Mutating a nanobody against ThiS

The target is the thiamine biosynthesis protein ThiS from Eubacteriaceae: MIVFNNKAFDFVENTTIAQFIELMKDQLIIENTALLITVNNQLISPSAIYTKIIYDGDIIKTRYLPMGG

The starting nanobody, numbered sequentially along its chain, is: EVQLAESGGGLVEPGGSLRLSCAASGRTSSINLLGWGRQAPGKQRELVATISSSGRIIYVDSVKGRFTISRDNAKNTVYLQMNSLKPEDTAVYYCNALWLDSGGRIRNSWGQGTQVTVSS

Here is the predicted structure of the unmutated complex.
């Protein structure tokens, strides 16, 4: 079980943070825009999302970046 | 169950091109993300590119400008055009399908892989 923005999902193996976020965007669960991403309250660098995988029990949160507009 | 069949791998000289294809079959009525990962010997599998059903595309920085991903939603087929290939691109390339099923469960399928070797 993983938690994304207070919603529970079944755990899925071999899935990067980037893939998961893109799935959420394609499902229109989150907007297609710049994000801050935390996993277990740790901020994840934008480059790390392409290699860091999701583990069972992870709590993932996103916040929209204020992009000056 | 989704089955993924990759093709198009091979041996090519640096600077050359290859085109990978992957057809998804089985329960394929809605696939949110199709894409490619790769795994070089002794390294972790890494994401290469993804393309969503709405056409949103992501590339990893190391392939931007050289690789082009596309999909044919009617055929549930994803393609990777690889240009200006480098020895560092040598890896097994895996097709990937990721979707949210009708029960809200995340589904992730990976293919068996196709070898790409870039060497003179």
């Amino acid at each position: 079980m993983i938690v994304f923005n207070n919603k529970a999902f079944d755990f899925v193996e071999n899935t990067t943070i980037a893939q998961f976020i893109e799935l959420m965007k394609d499902q229109l669960i989150i907007e297609n825009t710049a994000l801050l991403i935390t996993v277990n309250n740790q901020l994840i660098s934008p480059s790390a999302i392409y290699t860091k995988i999701i583990y069972d029990g992870d709590i993932i949160k996103t916040r929209y970046l204020p992009m000056g507009g | 169950e989704v089955q993924l069949a990759e093709s198009g791998g091979g041996l090519v000289e640096p600077g050359g091109s290859l085109r990978l294809s992957c057809a998804a079959s089985g329960r394929t009525s809605s696939i949110n993300l199709l894409g490619w990962g790769r795994q070089a010997p002794g390294k972790q599998r890494e994401l290469v590119a993804t393309i969503s059903s709405s056409g949103r595309i992501i590339y990893v920085d190391s392939v931007k400008g050289r690789f082009t991903i596309s999909r044919d939603n009617a055929k549930n087929t994803v393609y990777l055009q690889m240009n200006s290939l480098k020895p560092e691109d040598t890896a097994v390339y895996y097709c990937n399908a990721l979707w949210l099923d009708s029960g809200g469960r995340i589904r992730n399928s990976w293919g068996q892989g196709t070898q790409v070797t870039v060497s003179s």

Every verdict on binding is a prediction from a modeled interface, with structures and outcomes alike computed rather than measured.

Is the G104→D mutant a poorer binder than the starting template? No, it is predicted to be equivalent. In CDR3, glycine only grazes target F9, while aspartate rests against it and makes a backbone hydrogen bond with target D10. Placing two acids together may offset these gains. The template keeps glycine.

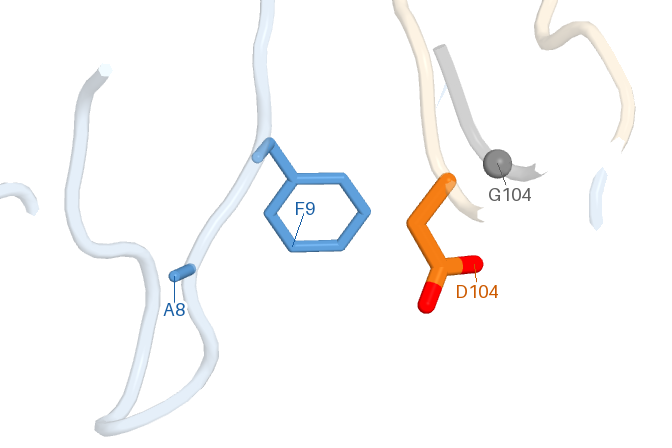
G104→D beside target A8 and F9, with the old side chain in gray, the new one in orange and target residues in blue. Only one of the repeated predictions is pictured each time, with dashes for its possible hydrogen bonds; the text follows the consensus of the predictions, so the two can differ.

Is the nanobody improved by I58→Y? It appears not; predicted binding worsens. This CDR2 isoleucine lies against target E22 and Y50, but tyrosine keeps only Y50, and binder S52 loses its hydrogen bond to target D26. The bulky ring may shift the loop, and isoleucine stays.

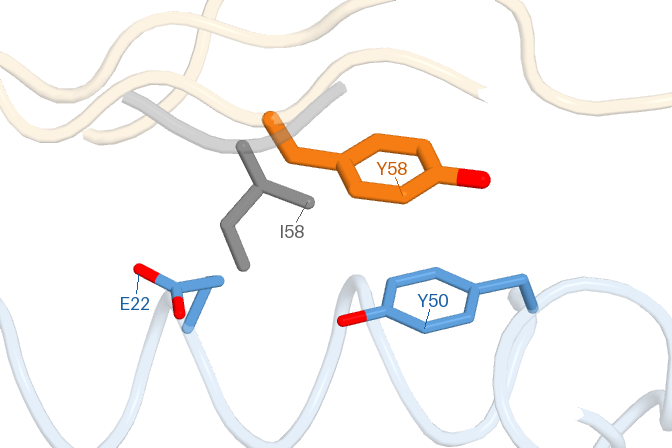
I58→Y with target E22 and Y50.

Does L98→F make the nanobody a weaker binder? No, computed binding is unchanged. The CDR3 leucine touches target T15, Q19 and L23, and phenylalanine also reaches F20. Extra hydrophobic surface seems to earn little here, so the template stands.

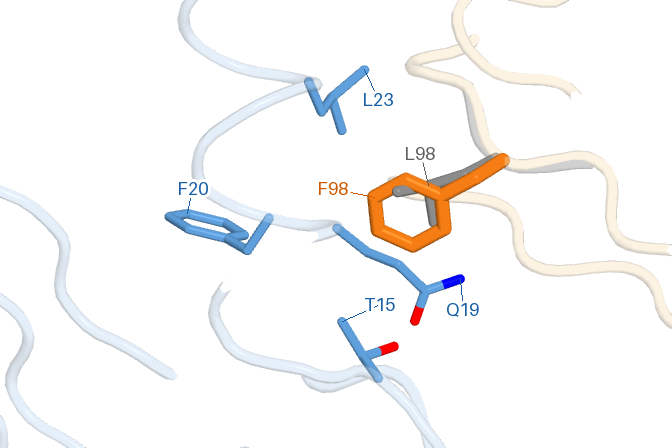
L98→F with target T15, Q19, F20 and L23.

Is the R105→S mutant a poorer binder than the template? No, it is modeled as equivalent. A hydrogen bond replaces this CDR3 arginine's packing and salt bridge with target D10, suggesting that the charge pair is dispensable. Arginine remains.

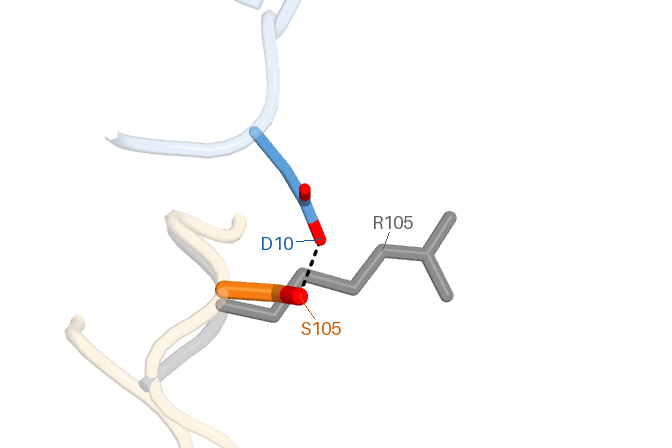
R105→S with target D10.

Is the nanobody improved by L33→N/R56→Y? It appears not; predicted binding worsens greatly. In the template, L33 of CDR1 sits against target Q19 and E22, while R56 of CDR2 forms a salt bridge with E22 and a hydrogen bond to target N32. The mutant cannot be placed reliably on the target and is dropped. Losing either the nonpolar packing or the charge pair could be responsible.

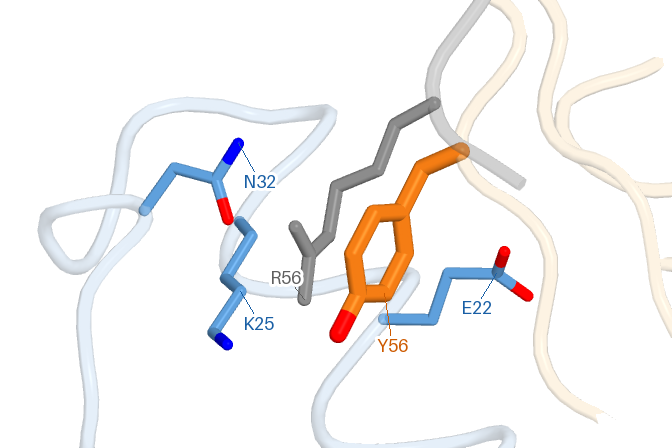
R56→Y with target E22, K25 and N32.

Does N32→R in the nanobody weaken binding? No, it is predicted to strengthen it. This CDR1 position gives up hydrogen bonds to target D26 and Q27 but still leans on L23. Elsewhere, binder E46 meets target T51 and binder Y59 gains a backbone hydrogen bond to target Y50, while some other CDR2 contacts disappear. The nanobody may settle differently, though the local contacts do not explain the gain. R32 joins the template.

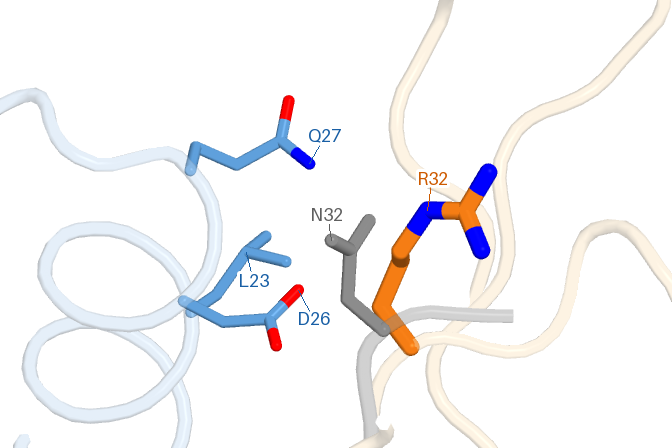
N32→R with target L23, D26 and Q27.

Is the R105→I/N108→D mutant a poorer binder than this new template? Yes, it is predicted to be poorer. R105 has no steady partner by now, and isoleucine adds contact with target D10. At CDR3 position 108, hydrogen bonds to target T15 and the backbone of E13 and N14 give way to contact with V12. That loss is a plausible cause, but the mutations are not separated, and neither is kept.

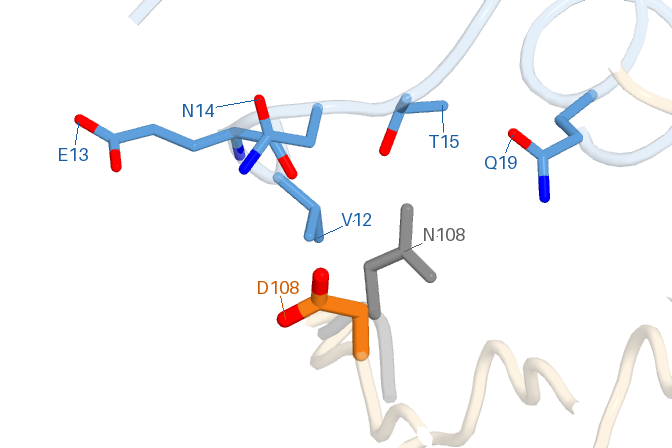
N108→D with target V12, E13, N14, T15 and Q19.

Is the nanobody improved by L98→S? It appears not; predicted binding holds level. Serine retains target L23 but loses T15 and Q19. Meanwhile binder L100 reaches target Q27 and binder I106 reaches target F20, perhaps compensating. The template is unchanged.

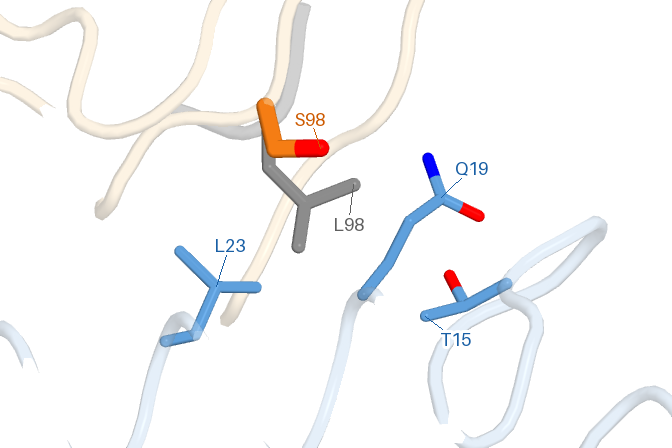
L98→S with target T15, Q19 and L23.

Does R32→A make the nanobody a weaker binder? Yes, far weaker in the prediction. Where arginine presses against target L23, alanine only brushes L23, D26 and Q27. Since asparagine also reaches L23, a methyl group is probably too small to fill this space beside the helix. Arginine stays.

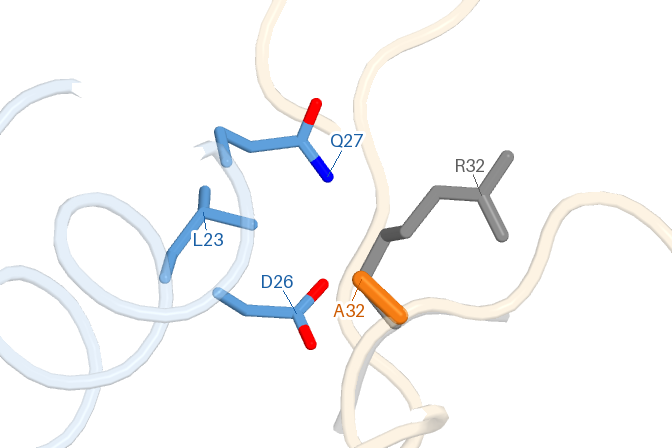
R32→A with target L23, D26 and Q27.

Is the Y59→F/R105→M mutant a poorer binder than the template? No, it is computed to be equivalent. CDR2 position 59 bonds to target Y50 through the backbone, which would explain why its hydroxyl can go. Methionine adds contact with target D10 without evident benefit. Neither mutation is carried forward.

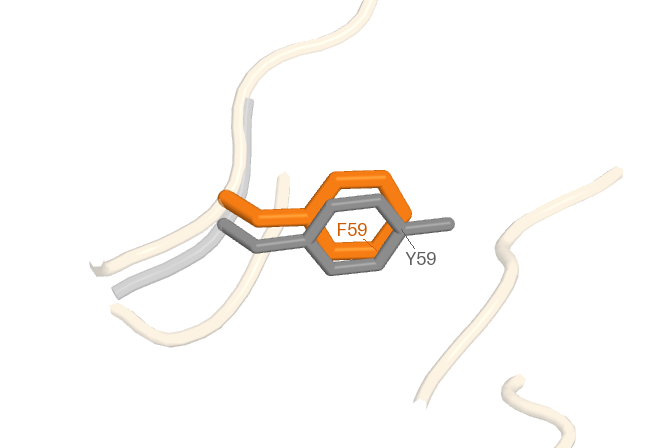
Y59→F, with no target residue near enough to be drawn.

Is the nanobody improved by L98→S/N108→T? It appears so; predicted binding strengthens. Serine again keeps only target L23. Like asparagine, threonine hydrogen bonds with target E13, N14 and T15, but it also nestles against N14 and T15, and binder I106 gains a backbone bond with target F11. Because L98→S alone is neutral, threonine probably supplies the gain, possibly helped by the serine. Its beta-branched shape favors an extended backbone, which should suit pairing with the target's strand. Both mutations enter the template.

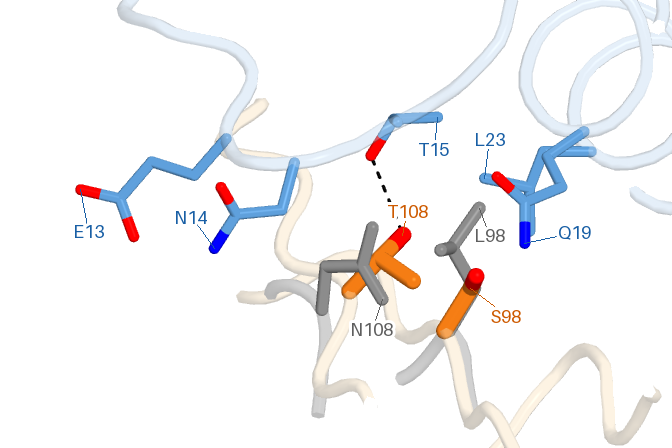
L98→S/N108→T with target E13, N14, T15, Q19 and L23.

Does S52→T/T108→N weaken binding? Yes, the predicted loss is large. In CDR2, S52 rests on target D26, whereas threonine only skims E22 and D26. Asparagine at 108 bonds to target T15 and Q19 but lets go of E13 and N14, and binder I106 leaves target F9. Loosened strand pairing is a likely cause, although this mutant alone cannot assign blame. Both mutations are discarded.

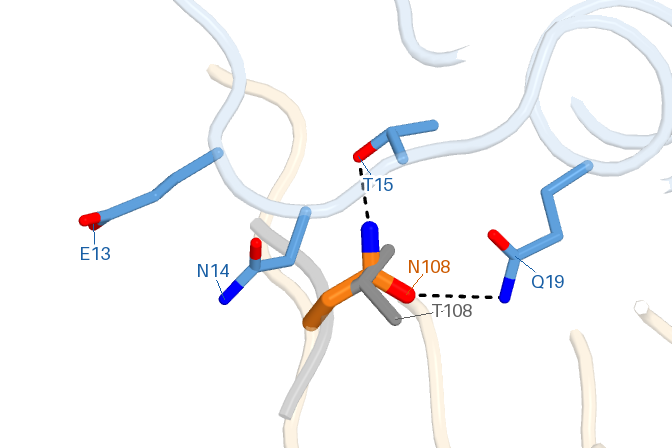
T108→N with target E13, N14, T15 and Q19.

Is the T108→L mutant a poorer binder than the template? Yes, it is predicted to be far poorer. Leucine touches target V12 but forfeits the hydrogen bonds to E13, N14 and T15, and the backbone bond from binder I106 to target F11 also goes. Hydrophobic bulk seems no substitute for a compact side chain with a hydroxyl. Threonine stays.

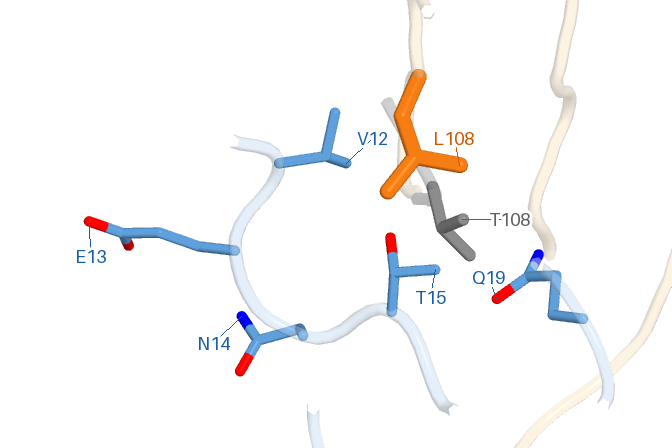
T108→L with target V12, E13, N14, T15 and Q19.

Is the nanobody improved by S52→T/I106→V? It appears not; modeled binding is about the same. The shorter valine loses target L23 but preserves packing with F9, V12 and F20 and backbone bonds with F11 and E13. T52 again hardly reaches target D26, and its tolerance here points to T108→N as the main cause of the earlier loss. The template stands.

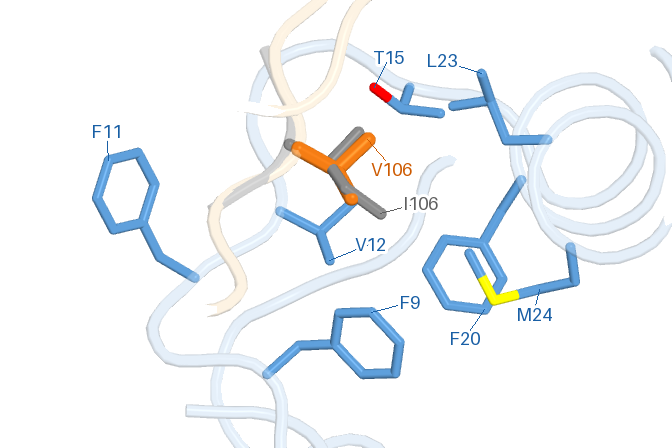
I106→V among target F9, F11, V12, F20 and L23.

Does I58→R make the nanobody a weaker binder? No, predicted binding is unchanged. Arginine maintains the contact with target E22 and adds a salt bridge to it, but binder R56 loses its own, and the new charge lies near the positive target K25. One bridge seems simply to replace another, and isoleucine is retained.

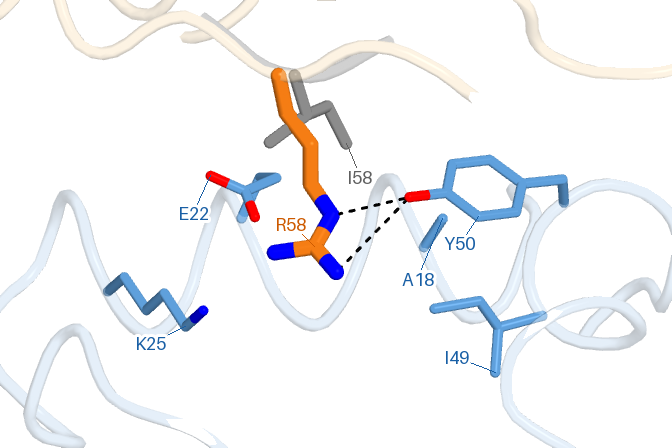
I58→R with target A18, E22, K25, I49 and Y50.

Is the G104→N mutant a poorer binder than the template? No, it is predicted to be a better one. Asparagine keeps the backbone bond that glycine now makes with target D10, adds another hydrogen bond to it and lies against F9. Binder R105 also regains its salt bridge with D10. A neutral amide may suit this acidic neighbor better than aspartate does, although the two are tried on different templates. N104 is kept.

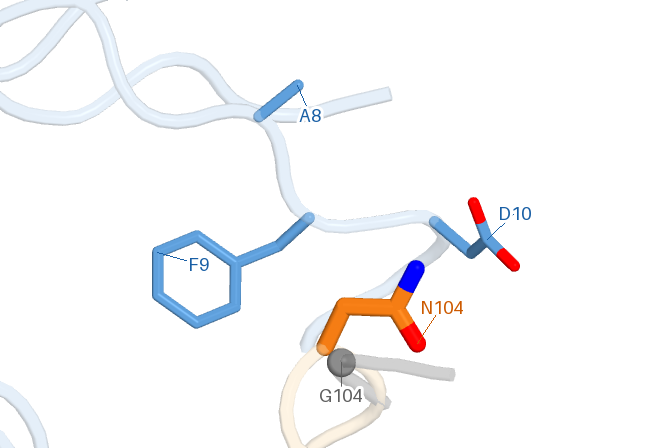
G104→N with target A8, F9 and D10.

The best design overall carries N32→R/L98→S/G104→N/N108→T and is predicted to bind far better than the start, with a confidently modeled interface: EVQLAESGGGLVEPGGSLRLSCAASGRTSSIRLLGWGRQAPGKQRELVATISSSGRIIYVDSVKGRFTISRDNAKNTVYLQMNSLKPEDTAVYYCNASWLDSGNRIRTSWGQGTQVTVSS

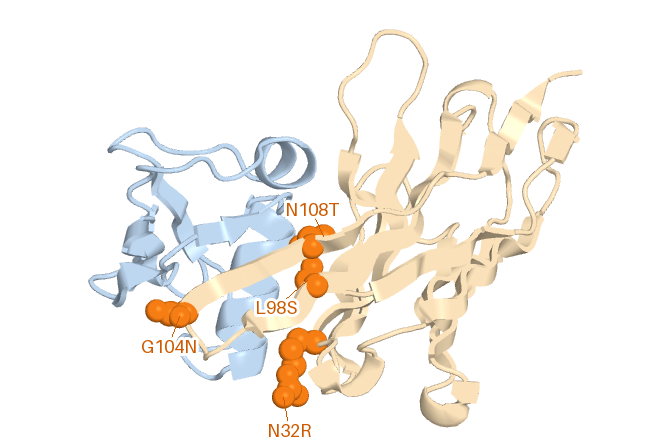
The final complex, with the target in pale blue, the binder in pale orange and side chains that differ from the start as orange spheres.

Against ThiS, the predictions favor a CDR3 that pairs with the target's backbone from D10 to N14. They prefer threonine at binder position 108, a neutral hydrogen-bonding asparagine at 104, and accept either isoleucine or valine at 106 against target F9, V12 and F20. Binder positions 98 and 105 tolerate varied side chains.

Along the target's helix, the predictions favor a long arginine at binder position 32 against target L23, and a side chain at 58 that holds contact with target E22. They also favor keeping the binder's nonpolar L33 and positive R56, though these are only tested together. They argue against alanine at 32, tyrosine at 58 and leucine at 108, and probably against aspartate or a return to asparagine at 108.